Side-chain changes in a nanobody designed against an archaeal MazG protein

The starting design was a 118-residue nanobody (VHH), modelled with all three CDR loops against a largely helical surface of its target, an archaeal NTP pyrophosphohydrolase MazG putative catalytic core domain-containing protein. All structures and binding effects described here came from computational prediction, and none was measured in a laboratory.

Target sequence: MVRNEREIKELKEELLKITGFIADFGTDREFNDEDVKFSTDVTDALSWVLEEISTEHFRSNAYLNIANLKKLAEKIEKRTGRKLEDYE

Starting design: QVQLVESGGGLVQPGGSLRLSCVDSRSTSRRRFSNWYRQAPGKERELVAALNYFGNTNYADSVKGRFTISRDNAKNTVYLQMRDLKPEDTAVYYCNLESFRYPYDSPWGQGTQVTVSS

A model of the two together, with the target as the first chain:
């Protein structure tokens, strides 16, 4: 079971309203709050689910930056000898 | 009212360079994304470059390594530096500045024409 489209849109709008208010009127300290950053990433993910962001674009370094995650894994492999493909 | 002004376009020979600018004279709000799009005659508007609020970028494959998006916060200006221009880069270029509140409902400017003559 997955949440319906109405629930997804309602949460996205609530988050956009609050984070938008903070982005437009808040200090740098207020905007850099951990919850603002997390909520912004959540709204990006919900927008991808709603097909407002293409999968290709969402996987790019403008959002998920999967390429950098792979580079970090490669650094760990080189340092430790462990392999991501063997990790369960 | 948001008023976007793109500038810096023109006629250039293949291999040349241009720097496009985008200014929003009415707003200094934080931008979730700053984007450049282009539209050639008879084609759909396509994303060329995107810059998020953390400085991460995405480029269309056709322009990677040749185009660079950047932002000067002191001047409230977004740039697209275009190098090694090709005839297929000929298009009207539009900037699009996304707010955190209304990320997909941002207005468009008039655009600036880039023509690369062969």
């Amino acid at each position: 079971m997955v949440r319906n489209e109405r629930e997804i849109k309602e949460l996205k709008e609530e988050l956009l309203k609050i984070t938008g208010f903070i982005a437009d009127f808040g200090t740098d300290r207020e905007f850099n709050d951990e919850d603002v950053k997390f909520s912004t990433d959540v709204t990006d993910a919900l927008s991808w689910v709603l097909e407002e962001i293409s999968t290709e674009h969402f996987r790019s370094n403008a959002y998920l930056n999967i390429a950098n995650l792979k580079k970090l894994a490669e650094k760990i492999e080189k340092r430790t000898g462990r392999k991501l493909e063997d990790y369960e | 009212q948001v008023q976007l002004v793109e500038s810096g376009g023109g006629l250039v020979q293949p291999g040349g360079s241009l720097r496009l600018s985008c200014v929003d004279s009415r707003s200094t709000s934080r931008r979730r994304f700053s984007n450049w799009y282009r539209q050639a005659p008879g084609k759909e508007r396509e994303l060329v470059a995107a810059l998020n609020y953390f400085g991460n970028t995405n480029y269309a494959d056709s322009v990677k390594g040749r185009f660079t998006i950047s932002r000067d916060n002191a001047k409230n200006t977004v740039y697209l530096q275009m190098r090694d221009l090709k005839p297929e880069d000929t298009a009207v270029y539009y900037c699009n500045l996304e707010s955190f509140r209304y990320p997909y409902d941002s207005p468009w400017g008039q655009g600036t024409q880039v023509t690369v003559s062969s």

Residues are numbered sequentially along each chain, without an antibody numbering scheme. In the binder's CDR1, S29 hydrogen-bonded to target D24, R30 and R32 formed salt bridges with target D28 and D44, and F33 lay against target A62 and Y63. In CDR2, N52 and N58 hydrogen-bonded to target A62 and H57, while Y53 and F54 rested on target F31 and K37. In CDR3, F100 covered target A23, F31 and T40, R101 paired with target E13, P103 touched target L16, and Y104 sat against target S47, E52 and I53. Each variant was made from, and compared with, the best design up to that point, called the working design. All changes were in the binder.

(1) After R32->K + F33->L in CDR1, predicted affinity for the target was higher. Lysine kept the salt bridge to target D44 and exchanged arginine's hydrogen bond to target T43 for packing against T40. Leucine covered target A62 and Y63 as phenylalanine had, and binder N52 gained packing on A62. The charge pair and hydrophobic contact thus survived with smaller side chains, although neither change could be credited alone. Both entered the working design.

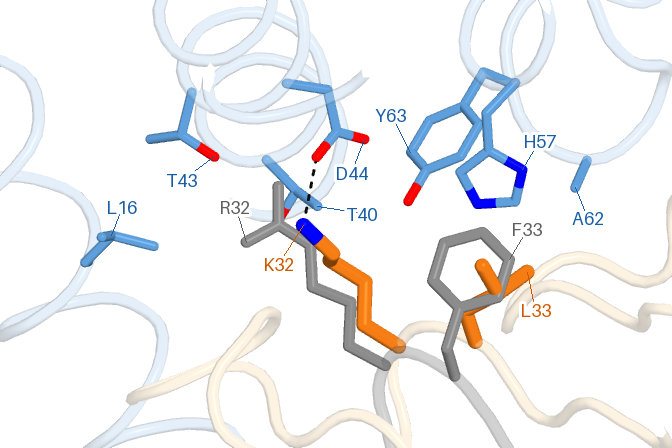
R32->K + F33->L near target T40, T43, D44, A62 and Y63, with old side chains in gray, new ones in orange and target residues in blue. Only one of the repeated predictions is pictured each time, with dashes for its possible hydrogen bonds; only those that persist from model to model count as bonds in the text.

(2) With S29->T in CDR1, the variant was predicted to roughly match the working design as a binder. Threonine retained a hydroxyl and the hydrogen bond to target D24, and its extra methyl group found no new contact. The change was not kept.

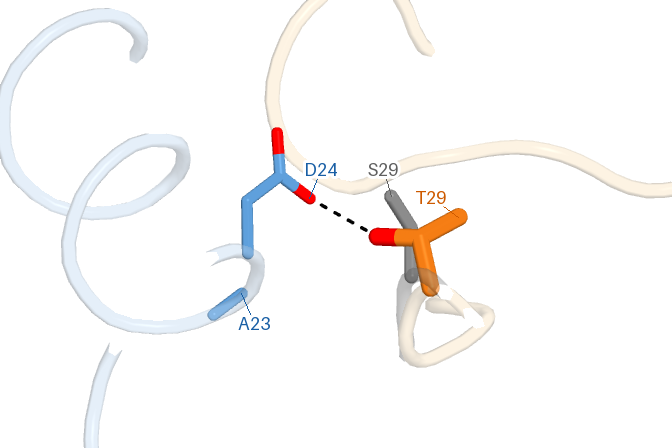
S29->T beside target A23 and D24.

(3) In silico, the affinity of the Y104->F variant improved over the working design. This CDR3 ring lost its hydrogen bond to target S47 but still packed against target S47, E52 and I53, while binder L33 and N52 lost their packing on target A62. The contacts alone did not explain the gain. Possibly the hydrogen bond had not repaid the cost of stripping water from the hydroxyl. F104 was carried forward.

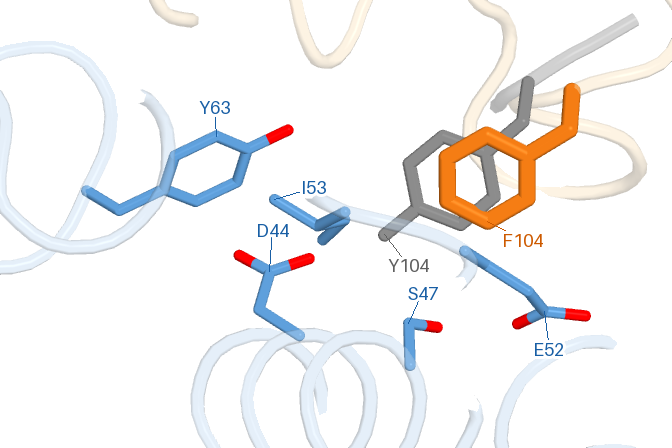
Y104->F with target S47, E52 and I53.

(4) The model suggested that N52->D + F54->Y in CDR2 hindered recognition of the target. Tyrosine lay on target K37 much as phenylalanine had, but aspartate lost the hydrogen bond to the backbone of target A62 and only grazed N61 and A62. Asparagine's amide can donate a hydrogen bond and a charged carboxylate cannot, making position 52 the likelier cause. Elsewhere, binder R101 gained contact with target G20, but binder R30, Y53 and T57 lost contacts with target A23, T40 and N61, respectively. Neither change was kept.

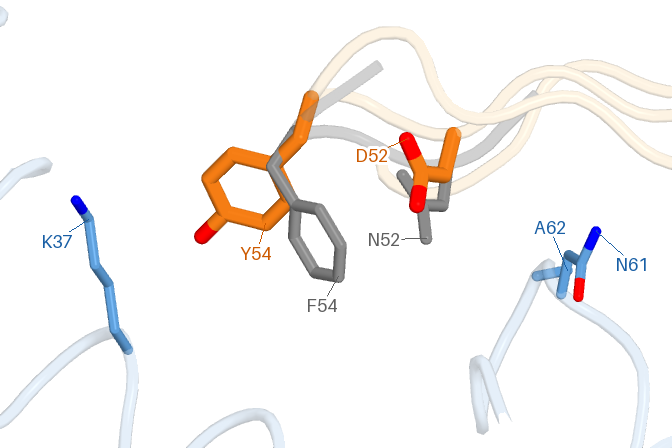
N52->D + F54->Y with target K37, N61 and A62.

(5) After P103->V in CDR3, computed affinity was much lower. Proline had rested on target L16, whereas valine lay against target I53, and the neighbouring binder F104 lost its packing on S47 and I53. Proline restricts the backbone, so it may have held the loop in a shape that seated both residues. P103 was retained.

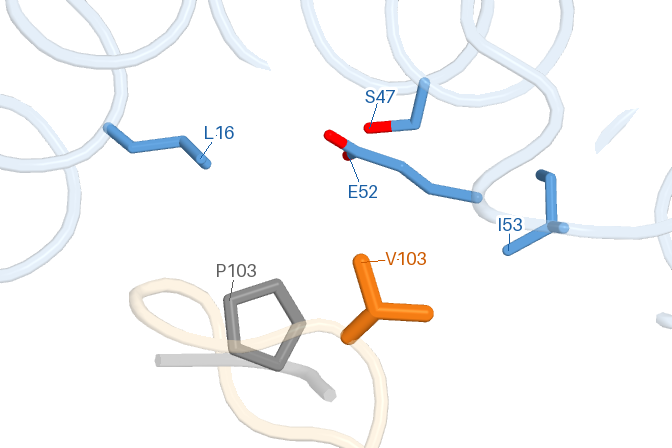
P103->V among target L16, S47, E52 and I53.

(6) With F54->E in CDR2, the variant was expected to outperform the working design. A ring lying against target K37 gave way to a carboxylate that formed a salt bridge with it. Binder N58 also gained a hydrogen bond to target S60, while binder T57 lost its backbone hydrogen bond to target N61. An opposite charge appeared to suit this lysine better than aromatic packing did, and E54 joined the working design.

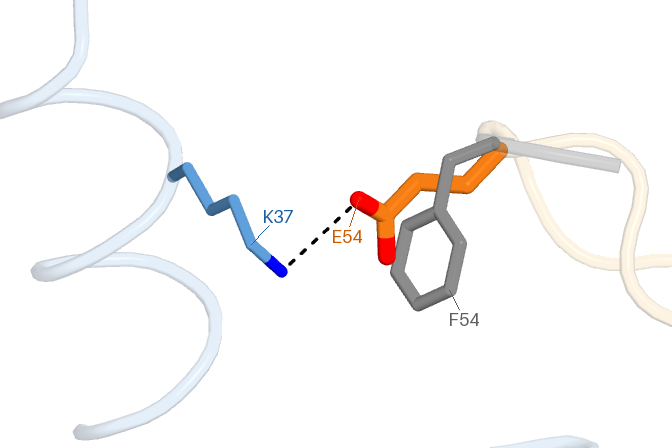
F54->E beside target K37.

(7) In silico, the affinity of the R30->Q + L33->Y variant declined sharply. In CDR1, R30 had formed a salt bridge with target D28, hydrogen-bonded to the backbone of target A23 and G26, and packed on A23 and F31. The shorter, neutral glutamine kept only the packing. Tyrosine at 33 still lay on target Y63 and also reached A62, and binder S29 gained packing on target D24. The loss of arginine's polar network was the more evident explanation, though a cost from the tyrosine could not be excluded. Both changes were discarded.

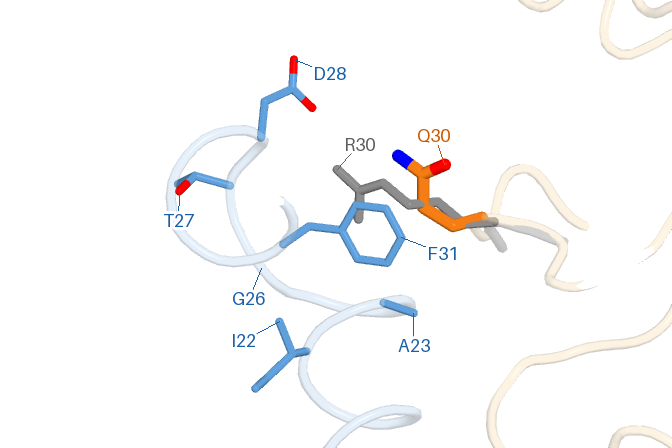
R30->Q with target A23, G26, T27, D28 and F31.

(8) The model suggested that K32->Y + L33->Y in CDR1 severely hindered recognition. It could not place this variant reliably on the target, so no new contacts could be read. K32 had paired with target D44 and packed on T40, and L33 had touched target Y63. Since variant 7 had still docked with Y33, suspicion fell on replacing the positive charge at 32 with a bulky neutral ring, or on the two adjacent tyrosines together. Neither was kept.

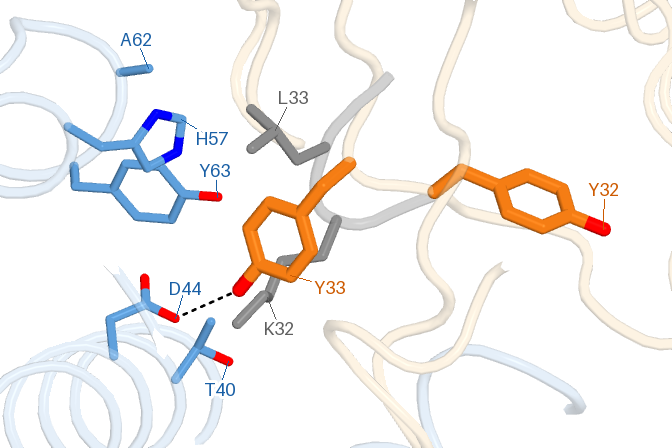
K32->Y + L33->Y near target T40, D44, A62 and Y63.

(9) After S29->R + N56->D, predicted affinity was about the same. Arginine in CDR1 gave up serine's hydrogen bond and only brushed target D24, forming no salt bridge despite the opposite charges. Aspartate in CDR2 lay against target N61 as asparagine had, and binder N58 lost its hydrogen bond to target S60. Both positions seemed tolerant, unless opposing effects had cancelled. The working design was unchanged.

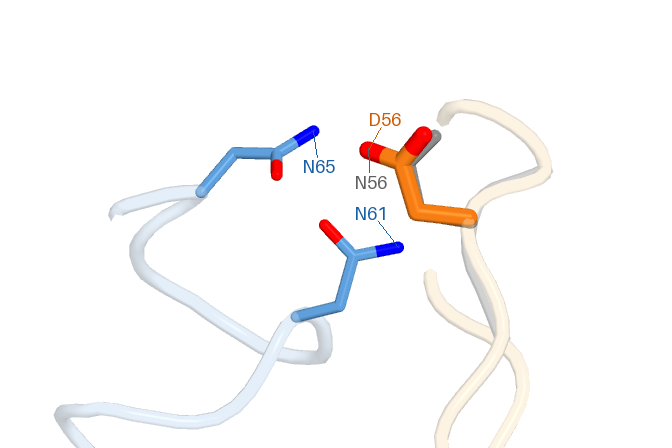
N56->D with target N61 and N65.

(10) With N35->H + E98->D, the working design was predicted to remain the better binder. N35 in CDR1 had no stable target contact, and histidine reached target H57 only marginally. Shortening E98 in CDR3 removed a faint contact with target Y63, and binder N58 again lost its bond to target S60. These small differences did not clearly explain the decline; the two residues may instead have supported the binder's own loops. Neither change was kept.

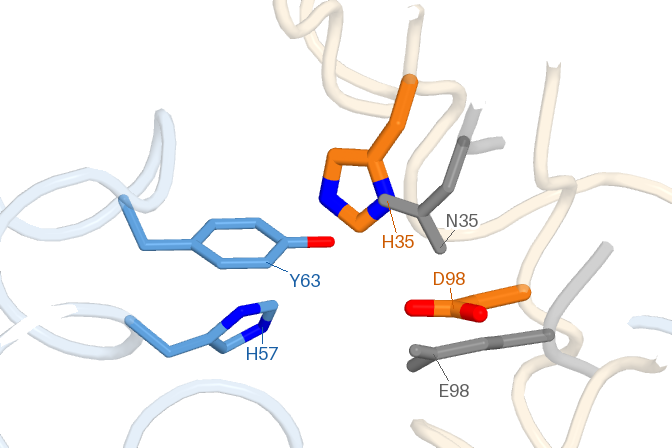
N35->H + E98->D near target H57 and Y63.

(11) In silico, the affinity of the L33->I + N35->V variant fell far below that of the working design, and no dependable bound arrangement emerged. Leucine had packed on target Y63, while N35 had made no lasting contact. Both replacements branch close to the backbone and may have distorted CDR1, but their effects could not be separated. Both were discarded.

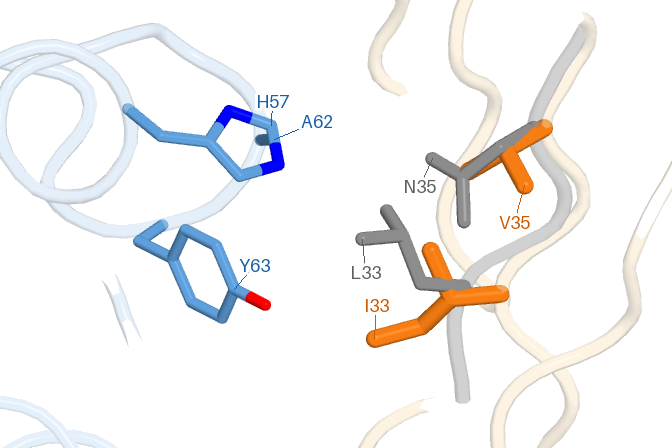
L33->I + N35->V laid onto the earlier design's pose, with target H57, A62 and Y63.

(12) The model suggested that N52->Q + Y53->F in CDR2 hindered recognition. Phenylalanine kept tyrosine's packing on target F31 and T40, and both it and binder E54 gained packing on target K37. Glutamine, however, lost the hydrogen bond to the backbone of target A62 and merely skimmed N61, A62 and Y63, while binder N58 lost contact with target S60. Glutamine carries the same amide as asparagine on a longer chain, so reach probably mattered at 52 as well as chemistry. Neither change was kept.

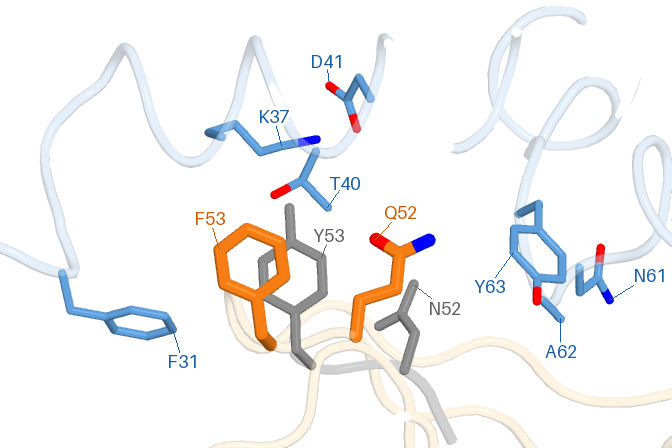
N52->Q + Y53->F with target F31, K37, T40, N61, A62 and Y63.

(13) After S29->T + L33->F in CDR1, computed affinity was higher. Threonine preserved the hydrogen bond to target D24, and the restored phenylalanine covered target A62 as well as Y63. Binder R30 gained a hydrogen bond to the backbone of target T27, and binder N58 gained packing on target H57. Against this, binder K32 left target T40, N58 lost its bond to target S60, and binder framework residue D61 came near the like-charged target E56. Because S29->T had made little difference in variant 2, the broader aromatic contact was the likelier source of the gain, though that test used an earlier design. Both changes were carried forward.

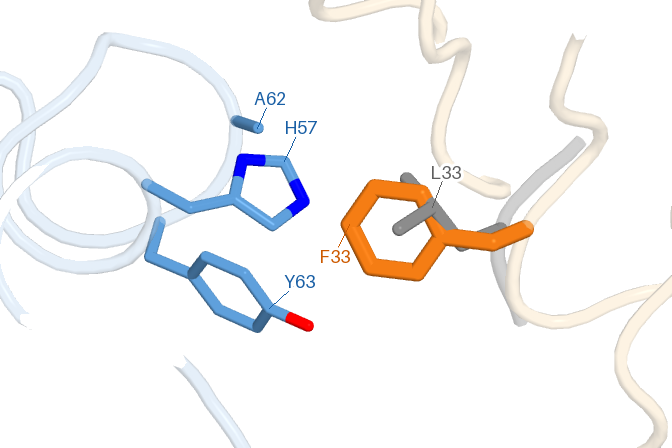
L33->F with target H57, A62 and Y63.

(14) With N52->D + N56->S in CDR2, the variant was predicted to bind less well than the working design. Aspartate again lost the hydrogen bond to the backbone of target A62, this time keeping no stable contact, and the small serine scarcely reached target N61, where N56 had packed. Binder N58 and framework L47 also lost their hold on target H57. This fitted a need for asparagine at 52, although that position was never changed alone. Neither change was kept.

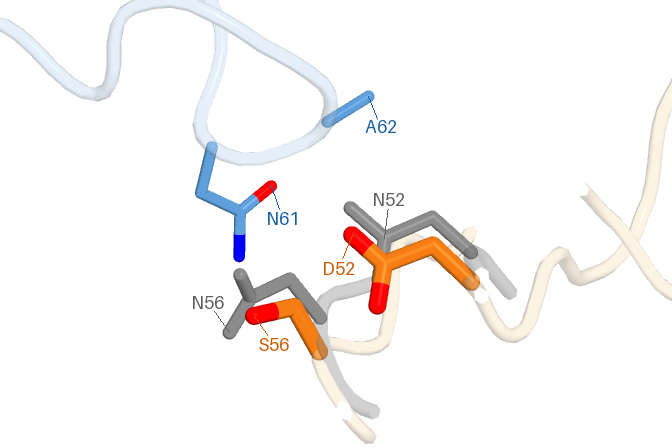
N52->D + N56->S beside target N61 and A62.

(15) In silico, the affinity of the T29->N variant was on par with the working design. Asparagine maintained the CDR1 hydrogen bond to target D24 and added packing against it, with no clear benefit. This was further evidence of a permissive position, and T29 stayed.

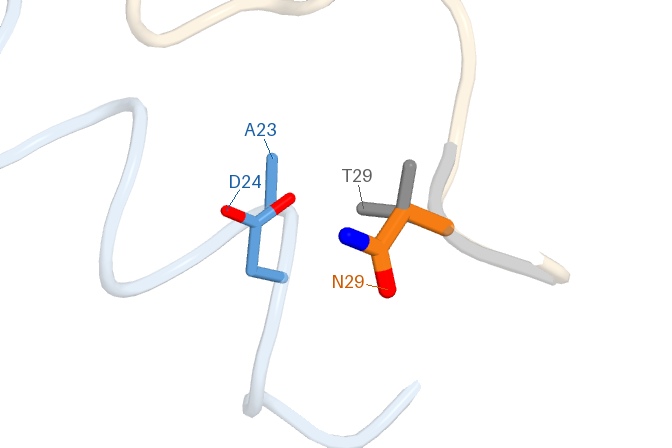
T29->N beside target A23 and D24.

(16) The model suggested that R30->I + F100->Y hindered recognition. Isoleucine in CDR1 kept the packing on target A23 and F31 but could supply neither the salt bridge to D28 nor the hydrogen bonds to the backbone of A23, G26 and T27. Tyrosine in CDR3 covered target A23, F31 and T40 as phenylalanine had, while binder Y53 lost contact with T40. As in variant 7, packing at 30 apparently did not replace arginine's polar contacts, though the added hydroxyl at 100 might also have contributed. Both changes were discarded.

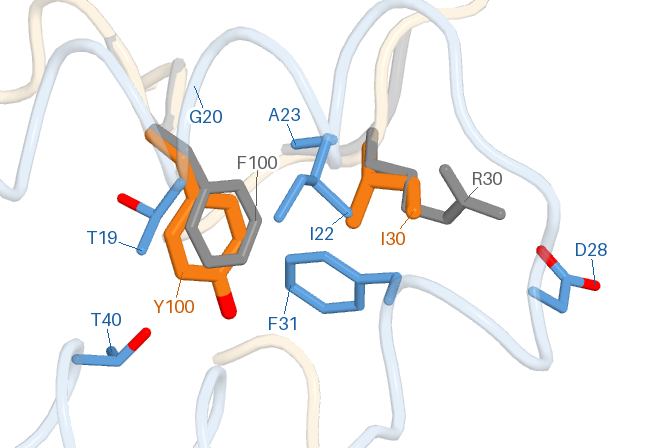
R30->I + F100->Y with target A23, D28, F31 and T40.

The best design overall was variant 13, which differed from the start by S29->T + R32->K + F54->E + Y104->F, position 33 having returned to phenylalanine. Its interface was modelled with confidence, and it was predicted to bind far better than the starting design.

Final design: QVQLVESGGGLVQPGGSLRLSCVDSRSTTRRKFSNWYRQAPGKERELVAALNYEGNTNYADSVKGRFTISRDNAKNTVYLQMRDLKPEDTAVYYCNLESFRYPFDSPWGQGTQVTVSS

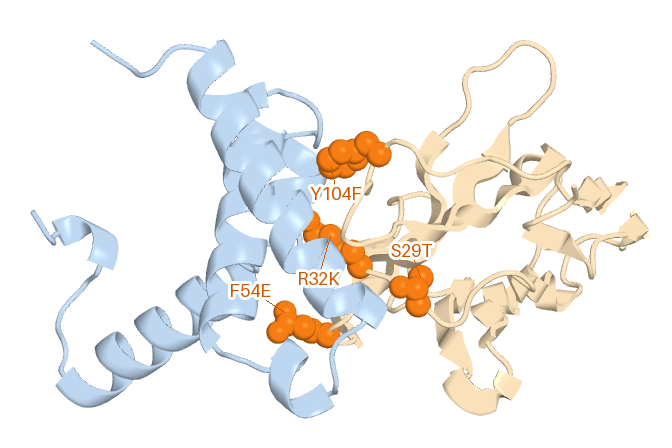
The final complex, with the target in pale blue, the binder in pale orange and side chains that differ from the start as orange spheres.

For this target, the predictions favored a binder with complementary charges: arginine at 30 for target D28 and the nearby backbone, lysine at 32 for target D44, and glutamate at 54 for target K37. Binder R101 facing target E13, and N58 facing target H57, also formed part of the interface but were never varied. The favored packing came from phenylalanine at 33 on target A62 and Y63 (leucine also served), rings at 53 and 100 on target F31 and T40, proline at 103 on target L16, and phenylalanine rather than tyrosine at 104 beside target I53. Asparagine at 52 appeared to have the length and hydrogen-bond donor needed for the backbone of target A62, while position 29 accepted several polar side chains. The predictions argued against valine at 103 and, on the less direct evidence of paired changes, against removing the positive charge at 30 or 32, placing tyrosine or isoleucine at 33, replacing N52, or disturbing N35 and E98.